# A nanobody against a bacterial ABM domain-containing protein

Target, an ABM domain-containing protein: MFVVLYRWSLIHGAEESFVSAWQEVTKYFLDNFDSLGSRLHKGDDGIWYAYAQWKSAEQRNFAAENSPDLEDVFKQMRNATKERYSEIVLDIHSDLLKRGNLD

Starting nanobody (both chains numbered sequentially): QVQLVESGGGLVQAGGSLRLSCAASGRTNDLFRMGWFRQAPGKERESVAAINIFFGIKHYADSVKGRFTISRDNSKNTVYLQMNSLKPEDTAVYYCAANDRYAPLTEESVNYWGQGTQVTVSS

Structure prediction before any mutation:
């Protein structure tokens, strides 16, 4: 299990453009590279966070490095971003989330 | 329309360390990969390390793994190569390189080259 937290500050007014591009990237990874999914969050500190899961770091790296079709989407995402912070790799120490509650 | 300027090269004893810097200017928002190549006298230029600017994913040549670390300053469009445990065979001209296509950083995919900085490791 590879768990990663991505963090961005966004250009003011570019939030919808960022979310649209992020969704397209995330769906592409789900559909084409066996991503275990991701959730995008707007923090109350003004920072945007995405929690993502993969079976391994190698699978995440392979997907990221073999997605030339996403070039324009990556540009859209980057153009909406003021700063992208370094990723934080997380180790699941305990999991007490409820399953299947989100409608 | 991207310019790359290397710095930090020099002469160092075997076992020593150096830190190379590459500052990018111009249309840096178009870049997807940055990295380092090197060319020793009489040899072909080879990849040393690269970073996917978008994801922060790093790649290293086998000959430098565990000794060299590539990193990026998010705020300054600057990429660094920390070179530790230097060996005489690391002696080469080191070139900063970047591409503006979403593709692995190879000799063929490089769009922008720096002028090079000499690293000399004496025994």
């Amino acid at each position: 299990m590879f768990v990663v937290l991505y963090r961005w500050s966004l250009i003011h007014g570019a939030e919808e453009s960022f979310v649209s591009a992020w969704q397209e990237v995330t769906k592409y990874f789900l559909d084409n590279f066996d991503s275990l999914g991701s959730r995008l969050h707007k923090g109350d500190d003004g920072i945007w966070y995405a929690y993502a899961q993969w079976k391994s770091a190698e699978q995440r790296n392979f997907a990221a490095e073999n997605s030339p079709d996403l070039e324009d989407v990556f540009k859209q995402m980057r153009n909406a971003t003021k700063e992208r912070y370094s990723e934080i790799v997380l180790d699941i120490h305990s999991d007490l989330l409820k399953r299947g509650n989100l409608d | 329309q991207v310019q790359l300027v290397e710095s930090g090269g020099g002469l160092v004893q075997a076992g020593g360390s150096l830190r190379l810097s590459c500052a990018a200017s111009g249309r840096t928002n178009d870049l997807f990969r940055m990295g380092w190549f090197r060319q020793a006298p009489g040899k072909e230029r080879e990849s040393v390390a690269a970073i996917n600017i978008f994801f922060g994913i790093k790649h290293y040549a086998d000959s430098v793994k565990g000794r060299f670390t590539i990193s990026r300053d998010n705020s300054k469009n600057t990429v660094y190569l920390q070179m530790n445990s230097l060996k005489p065979e690391d002696t080469a001209v080191y070139y900063c390189a970047a591409n503006d296509r979403y593709a692995p950083l190879t000799e063929e995919s490089v769009n922008y080259w720096g002028q090079g900085t000499q690293v000399t490791v004496s025994s």

All structures are computed, and every gain, loss or retention of binding is a prediction rather than a measurement.

## CDR2 and the target's Phe74

With the CDR2 swaps F54I and K58T, predicted affinity improves over the starting design. Binder Phe54 packs against target Phe74 and Met77. The smaller Ile54 gives up Met77 but keeps Phe74 and a backbone hydrogen bond to target Arg84. Position 58 makes no lasting contact either way. Neither swap can be credited alone, and both enter the baseline, the best design so far.

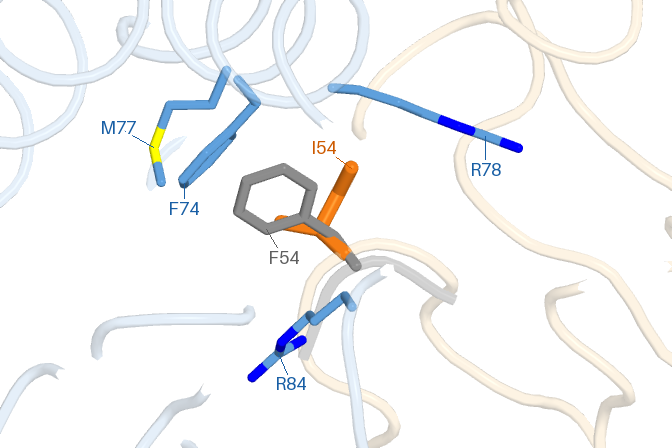
F54I, with the old side chain in gray, the new one in orange, and target Phe74, Met77, Arg78 and Arg84 in blue. The close-ups each come from a single predicted structure, whose polar contacts are dashed; the text follows the consensus of the predictions, so the two can differ.

Once I54L is made, the modelled interaction is about as strong as the baseline's. Leucine keeps the same Phe74 and Arg84 contacts, suggesting that either aliphatic shape fits, although binder Phe55 and His59 each lose a hydrogen bond. Ile54 stays.

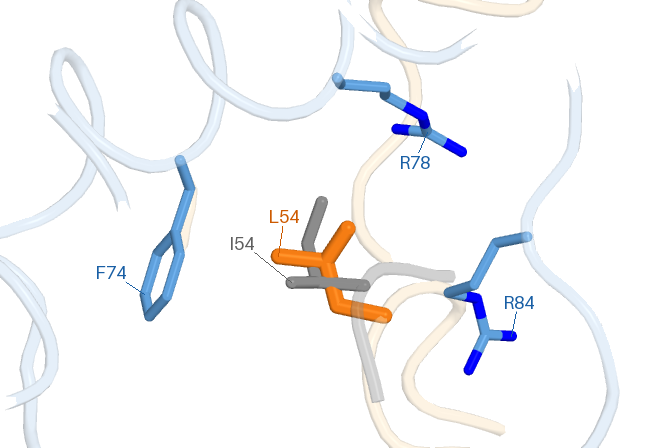
I54L beside target Phe74, Arg78 and Arg84.

Were the binder to take on L31G, I54L, E107P and S109T, it would be expected to lose affinity. CDR1 position 31 keeps its backbone hydrogen bond to target Arg78, and CDR3 positions 107 and 109 stay off the target. Binder His59 loses its bond to target Glu65, but that also happens with the neutral I54L alone. The other swaps are the likelier cause, perhaps through loop shape.

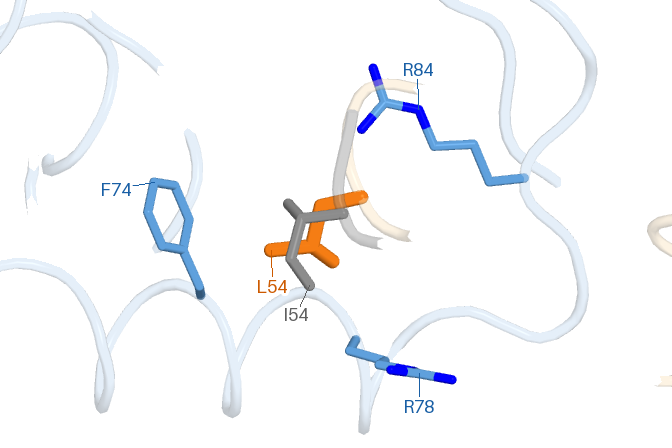
I54L, from the combined mutant, near target Phe74, Arg78 and Arg84.

## CDR2 around the target's Asn61 and Ala64

Introduced into the baseline, I57Y is a large predicted setback. Binder Ile57 rests on target Asn61. Tyrosine also reaches target Glu65, which loses its hydrogen bonds from binder Asn52 and His59. The ring may crowd these polar partners.

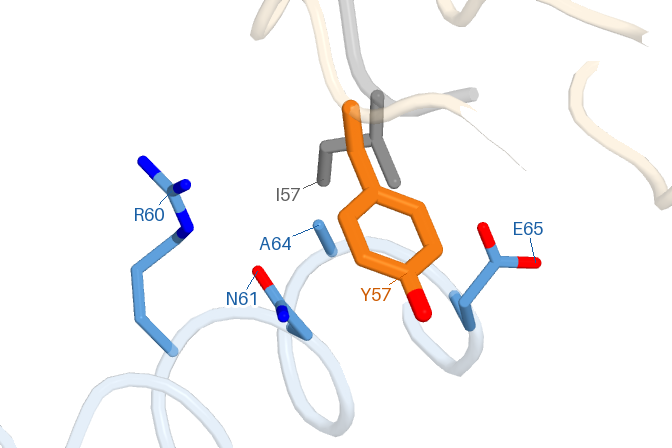
I57Y with target Arg60, Asn61, Ala64 and Glu65.

With F55D, predicted affinity falls far below the baseline. Binder Phe55 packs against target Phe29, Ala64 and Phe74, whereas the aspartate mutant cannot be placed reliably on the target. A short, charged side chain probably cannot replace a ring in this hydrophobic patch.

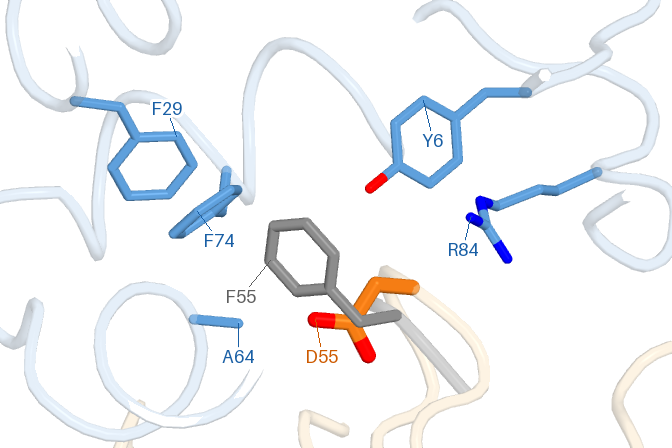
F55D with target Tyr6, Phe29, Ala64, Phe74 and Arg84.

## CDR1, CDR3 and the target's glutamates

Once R101Y is made in CDR3, the modelled interaction weakens. Binder Arg101 forms a salt bridge with target Glu71, which tyrosine only grazes. The lost charge pairing is the likely cost.

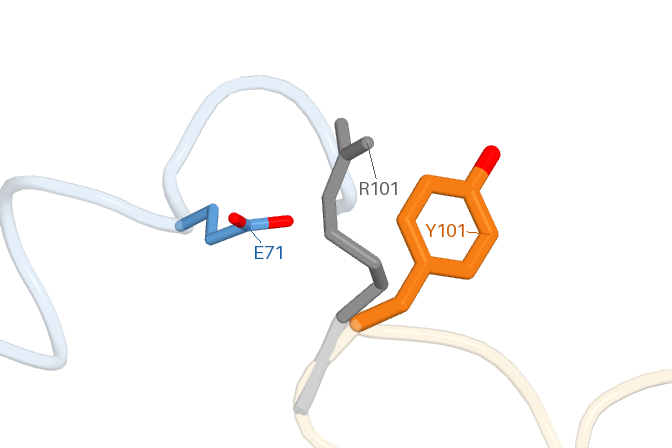
R101Y near target Glu71.

If the binder took on F32A in CDR1, a large loss of binding would be expected. Binder Phe32 lies against target Glu71 and Lys75, and with alanine the complex has no dependable model. The ring appears to be an anchor, covering the nonpolar stems of these charged side chains.

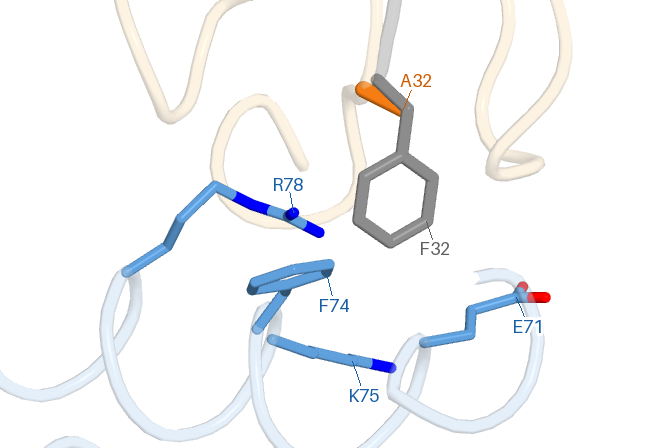
F32A with target Glu71, Phe74, Lys75 and Arg78.

In CDR3, N99I is a setback for predicted binding. Neither side chain holds a contact with the target, while binder Tyr102 gains packing against target Glu65 and hydrogen bonds to the backbone of Asn66 and Ser67. These contacts do not explain the loss.

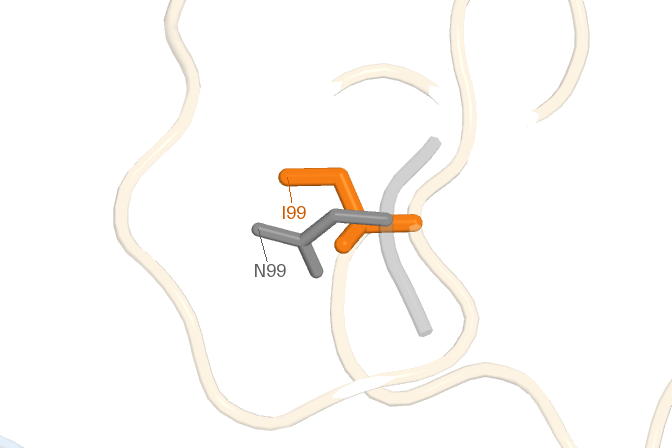
N99I, with no target residue close enough to draw.

With D30L in CDR1 and N52G in CDR2, predicted affinity drops sharply. Binder Asp30 only brushes target Lys75, and leucine makes no stable contact. Gly52 removes a hydrogen bond to target Glu65, and binder Arg33 loses its salt bridge to the same residue. Stripping Glu65 of partners plausibly outweighs new contacts by binder Tyr102, though neither swap is tested alone.

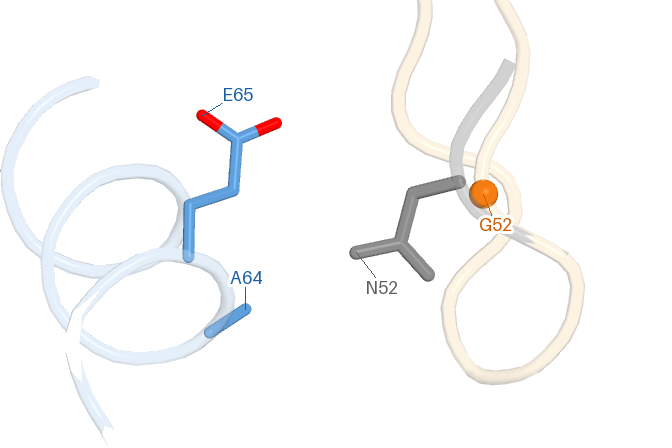
N52G beside target Ala64 and Glu65.

Once R101N is made, the computed interaction is weaker. Asparagine hardly reaches target Glu71, and binder Phe55 loses its backbone bond to target Arg84. Both neutral replacements for Arg101 forfeit the salt bridge, which supports a role for its positive charge.

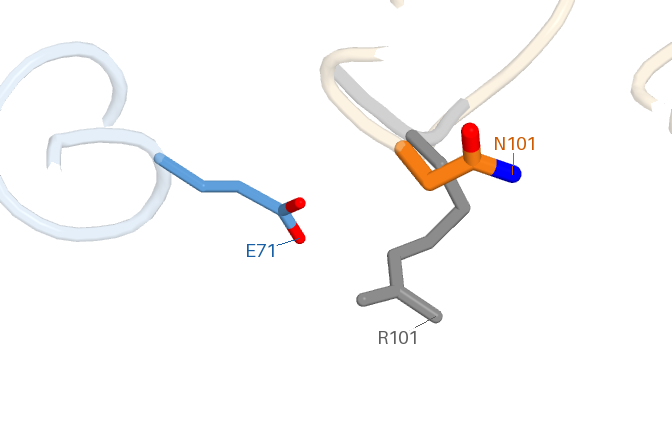
R101N near target Glu71.

## The loops around the target's Pro68, Glu65 and Arg78

Were the binder to adopt A103I in CDR3, predicted binding would improve. Ala103 has no lasting contact, while isoleucine lightly touches target Pro68. Binder Phe32 gains packing against target Arg78, although Phe55 loses its backbone bond to Arg84. The added nonpolar contact may account for the gain, and Ile103 joins the baseline.

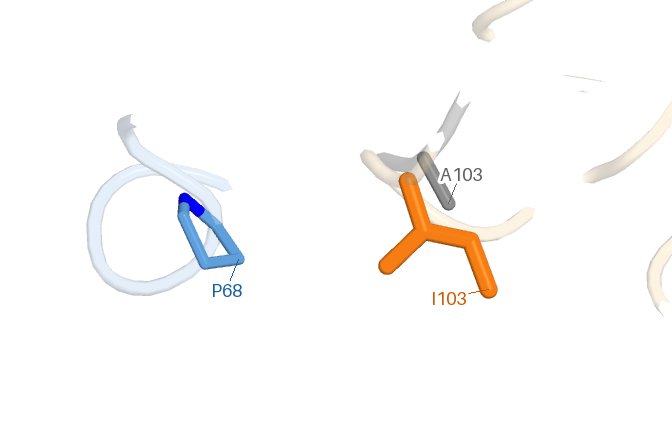
A103I beside target Pro68.

Introduced together, L31A and I57F are a large setback for modelled binding. Ala31 keeps the backbone bond to target Arg78. Phe57 adds target Ala64 to its Asn61 and Glu65 contacts, but binder Asn52 and His59 no longer pack against Glu65, nor Tyr102 against Ala64. New polar contacts in CDR1 do not compensate. The pattern recalls I57Y, although L31A may contribute.

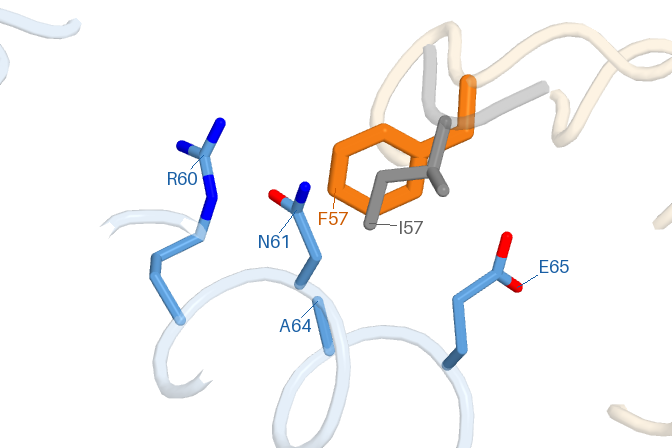
I57F with target Arg60, Asn61, Ala64 and Glu65.

With N29D, L31S, I53N and I103R, spread over all three loops, predicted affinity is greatly diminished. Binder positions 29 and 31 keep their backbone bonds to target Arg78. The light contacts of Ile53 with target Arg78 and Ile103 with target Pro68 vanish, as does Asn52's packing against target Glu65. Making three nonpolar positions polar may be costly, but no single swap can be blamed.

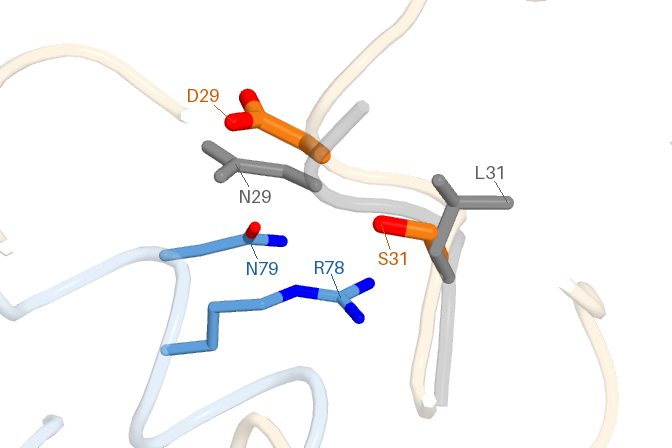
N29D and L31S near target Arg78 and Asn79.

Once N52R, I53Y, I57H and Y102L are made, the modelled interaction is severely undermined, and no reliable complex emerges. In the baseline, binder Asn52 and Ile57 meet target Glu65, and Ile53 skims Arg78. Binder Tyr102 packs against target Ala64, Ser67, Glu71 and Phe74 and hydrogen-bonds to the Ala64 backbone. Leucine lacks its ring and hydroxyl, and the bulkier CDR2 residues may add crowding.

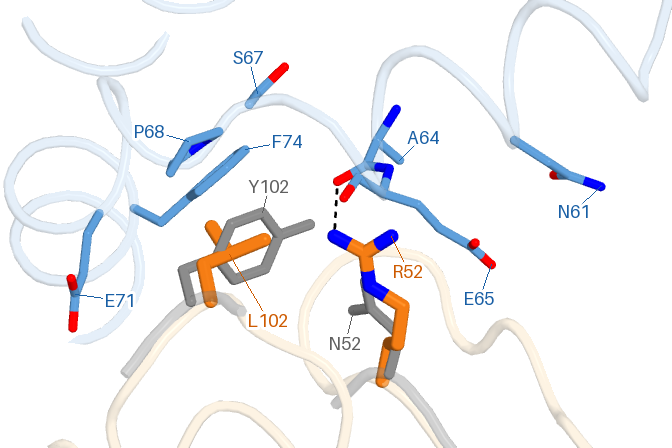
Y102L and N52R with target Asn61, Ala64, Glu65, Ser67, Pro68, Glu71 and Phe74.

If the binder took on I57M, a loss of binding would be expected. Methionine keeps isoleucine's contacts with target Asn61 and Glu65 and adds Ala64, so lost contacts are not the explanation. The compact, branched isoleucine may simply fit better than a flexible chain.

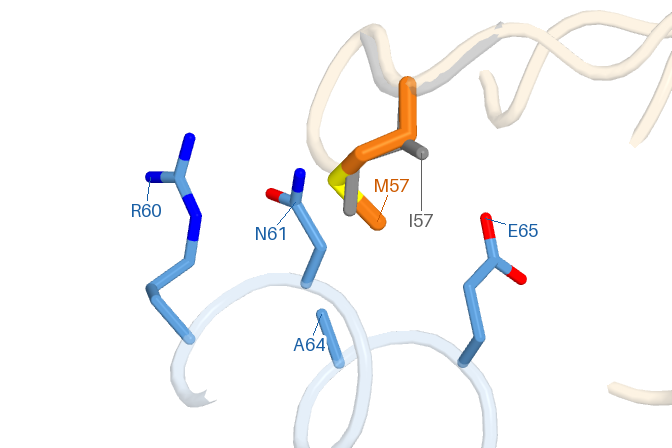
I57M with target Arg60, Asn61, Ala64 and Glu65.

## The loops along the target's Glu65–Arg78 stretch

Introduced together, I54L and G56S in CDR2 and N99G and D100E in CDR3 improve predicted binding. Leu54 preserves the contacts of Ile54, and positions 56 and 99 remain off the target. Asp100 grazes target Glu71, and the longer Glu100 also grazes Lys75. Binder Phe32 gains packing against target Phe74, and Arg101 against Glu71. The loops may seat more closely, but no swap is isolated as the cause. All four enter the baseline.

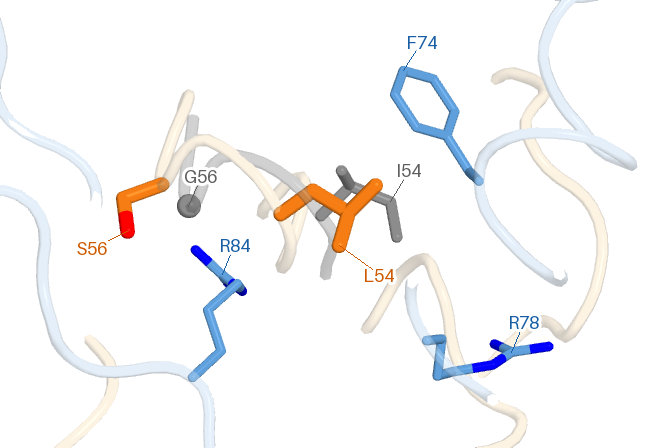
I54L and G56S near target Phe74, Arg78 and Arg84.

With F32H, R33N, L54I and F55N, predicted affinity falls steeply, and the binder's placement becomes uncertain. Binder Phe32 and Phe55, which both contact target Phe74, turn polar, and Arg33 loses the charge that pairs with target Glu65. Since isoleucine is tolerated at position 54 earlier, these three changes are the probable cause.

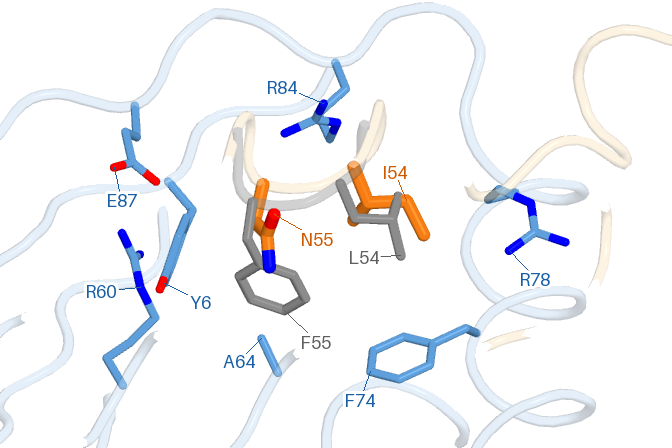
F55N and L54I with target Tyr6, Arg60, Ala64, Phe74, Arg78, Arg84 and Glu87.

Once R33K and I57H are made, the computed interaction weakens. Binder Lys33 retains the salt bridge to target Glu65, and His57 still packs against target Asn61 and Glu65. The contacts leave this loss unexplained, though it fits the poor showing of other replacements for Ile57.

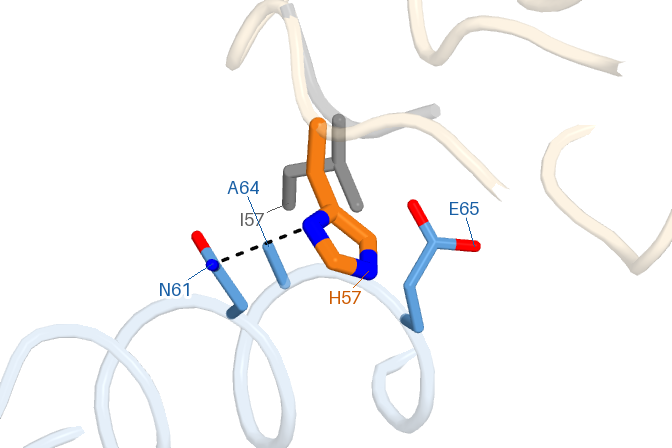
I57H with target Asn61, Ala64 and Glu65.

## The complete interface

The best design carries F54L, G56S, K58T, N99G, D100E and A103I relative to the start. Its interface is modelled with confidence, and its predicted binding is far better.

Final nanobody: QVQLVESGGGLVQAGGSLRLSCAASGRTNDLFRMGWFRQAPGKERESVAAINILFSITHYADSVKGRFTISRDNSKNTVYLQMNSLKPEDTAVYYCAAGERYIPLTEESVNYWGQGTQVTVSS

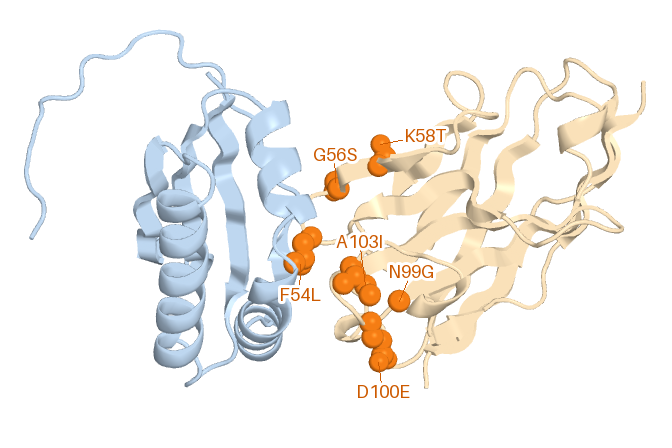
The final complex, with the target in pale blue, the binder in pale orange and side chains that differ from the start as orange spheres.

The predictions favor aromatic binder residues around target Phe74. Phe32 covers target Glu71 through Arg78, Phe55 fills the patch bounded by target Tyr6, Phe29, Arg60 and Ala64, and Tyr102 combines packing with hydrogen bonds, though it is never swapped alone. Leucine or isoleucine suits position 54, and isoleucine suits position 103 beside target Pro68.

They also favor partners for the target's glutamates: binder Arg101 for Glu71, and Arg33, Asn52 and His59 for Glu65. Backbone hydrogen bonds to target Arg78 and Arg84 complete the interface.

The changes to avoid, by these predictions, are small or polar residues at 32 and 55, neutral residues at 101, and rings or methionine in place of Ile57. Extra contacts alone do not ensure better predicted binding, particularly when Glu65 loses partners.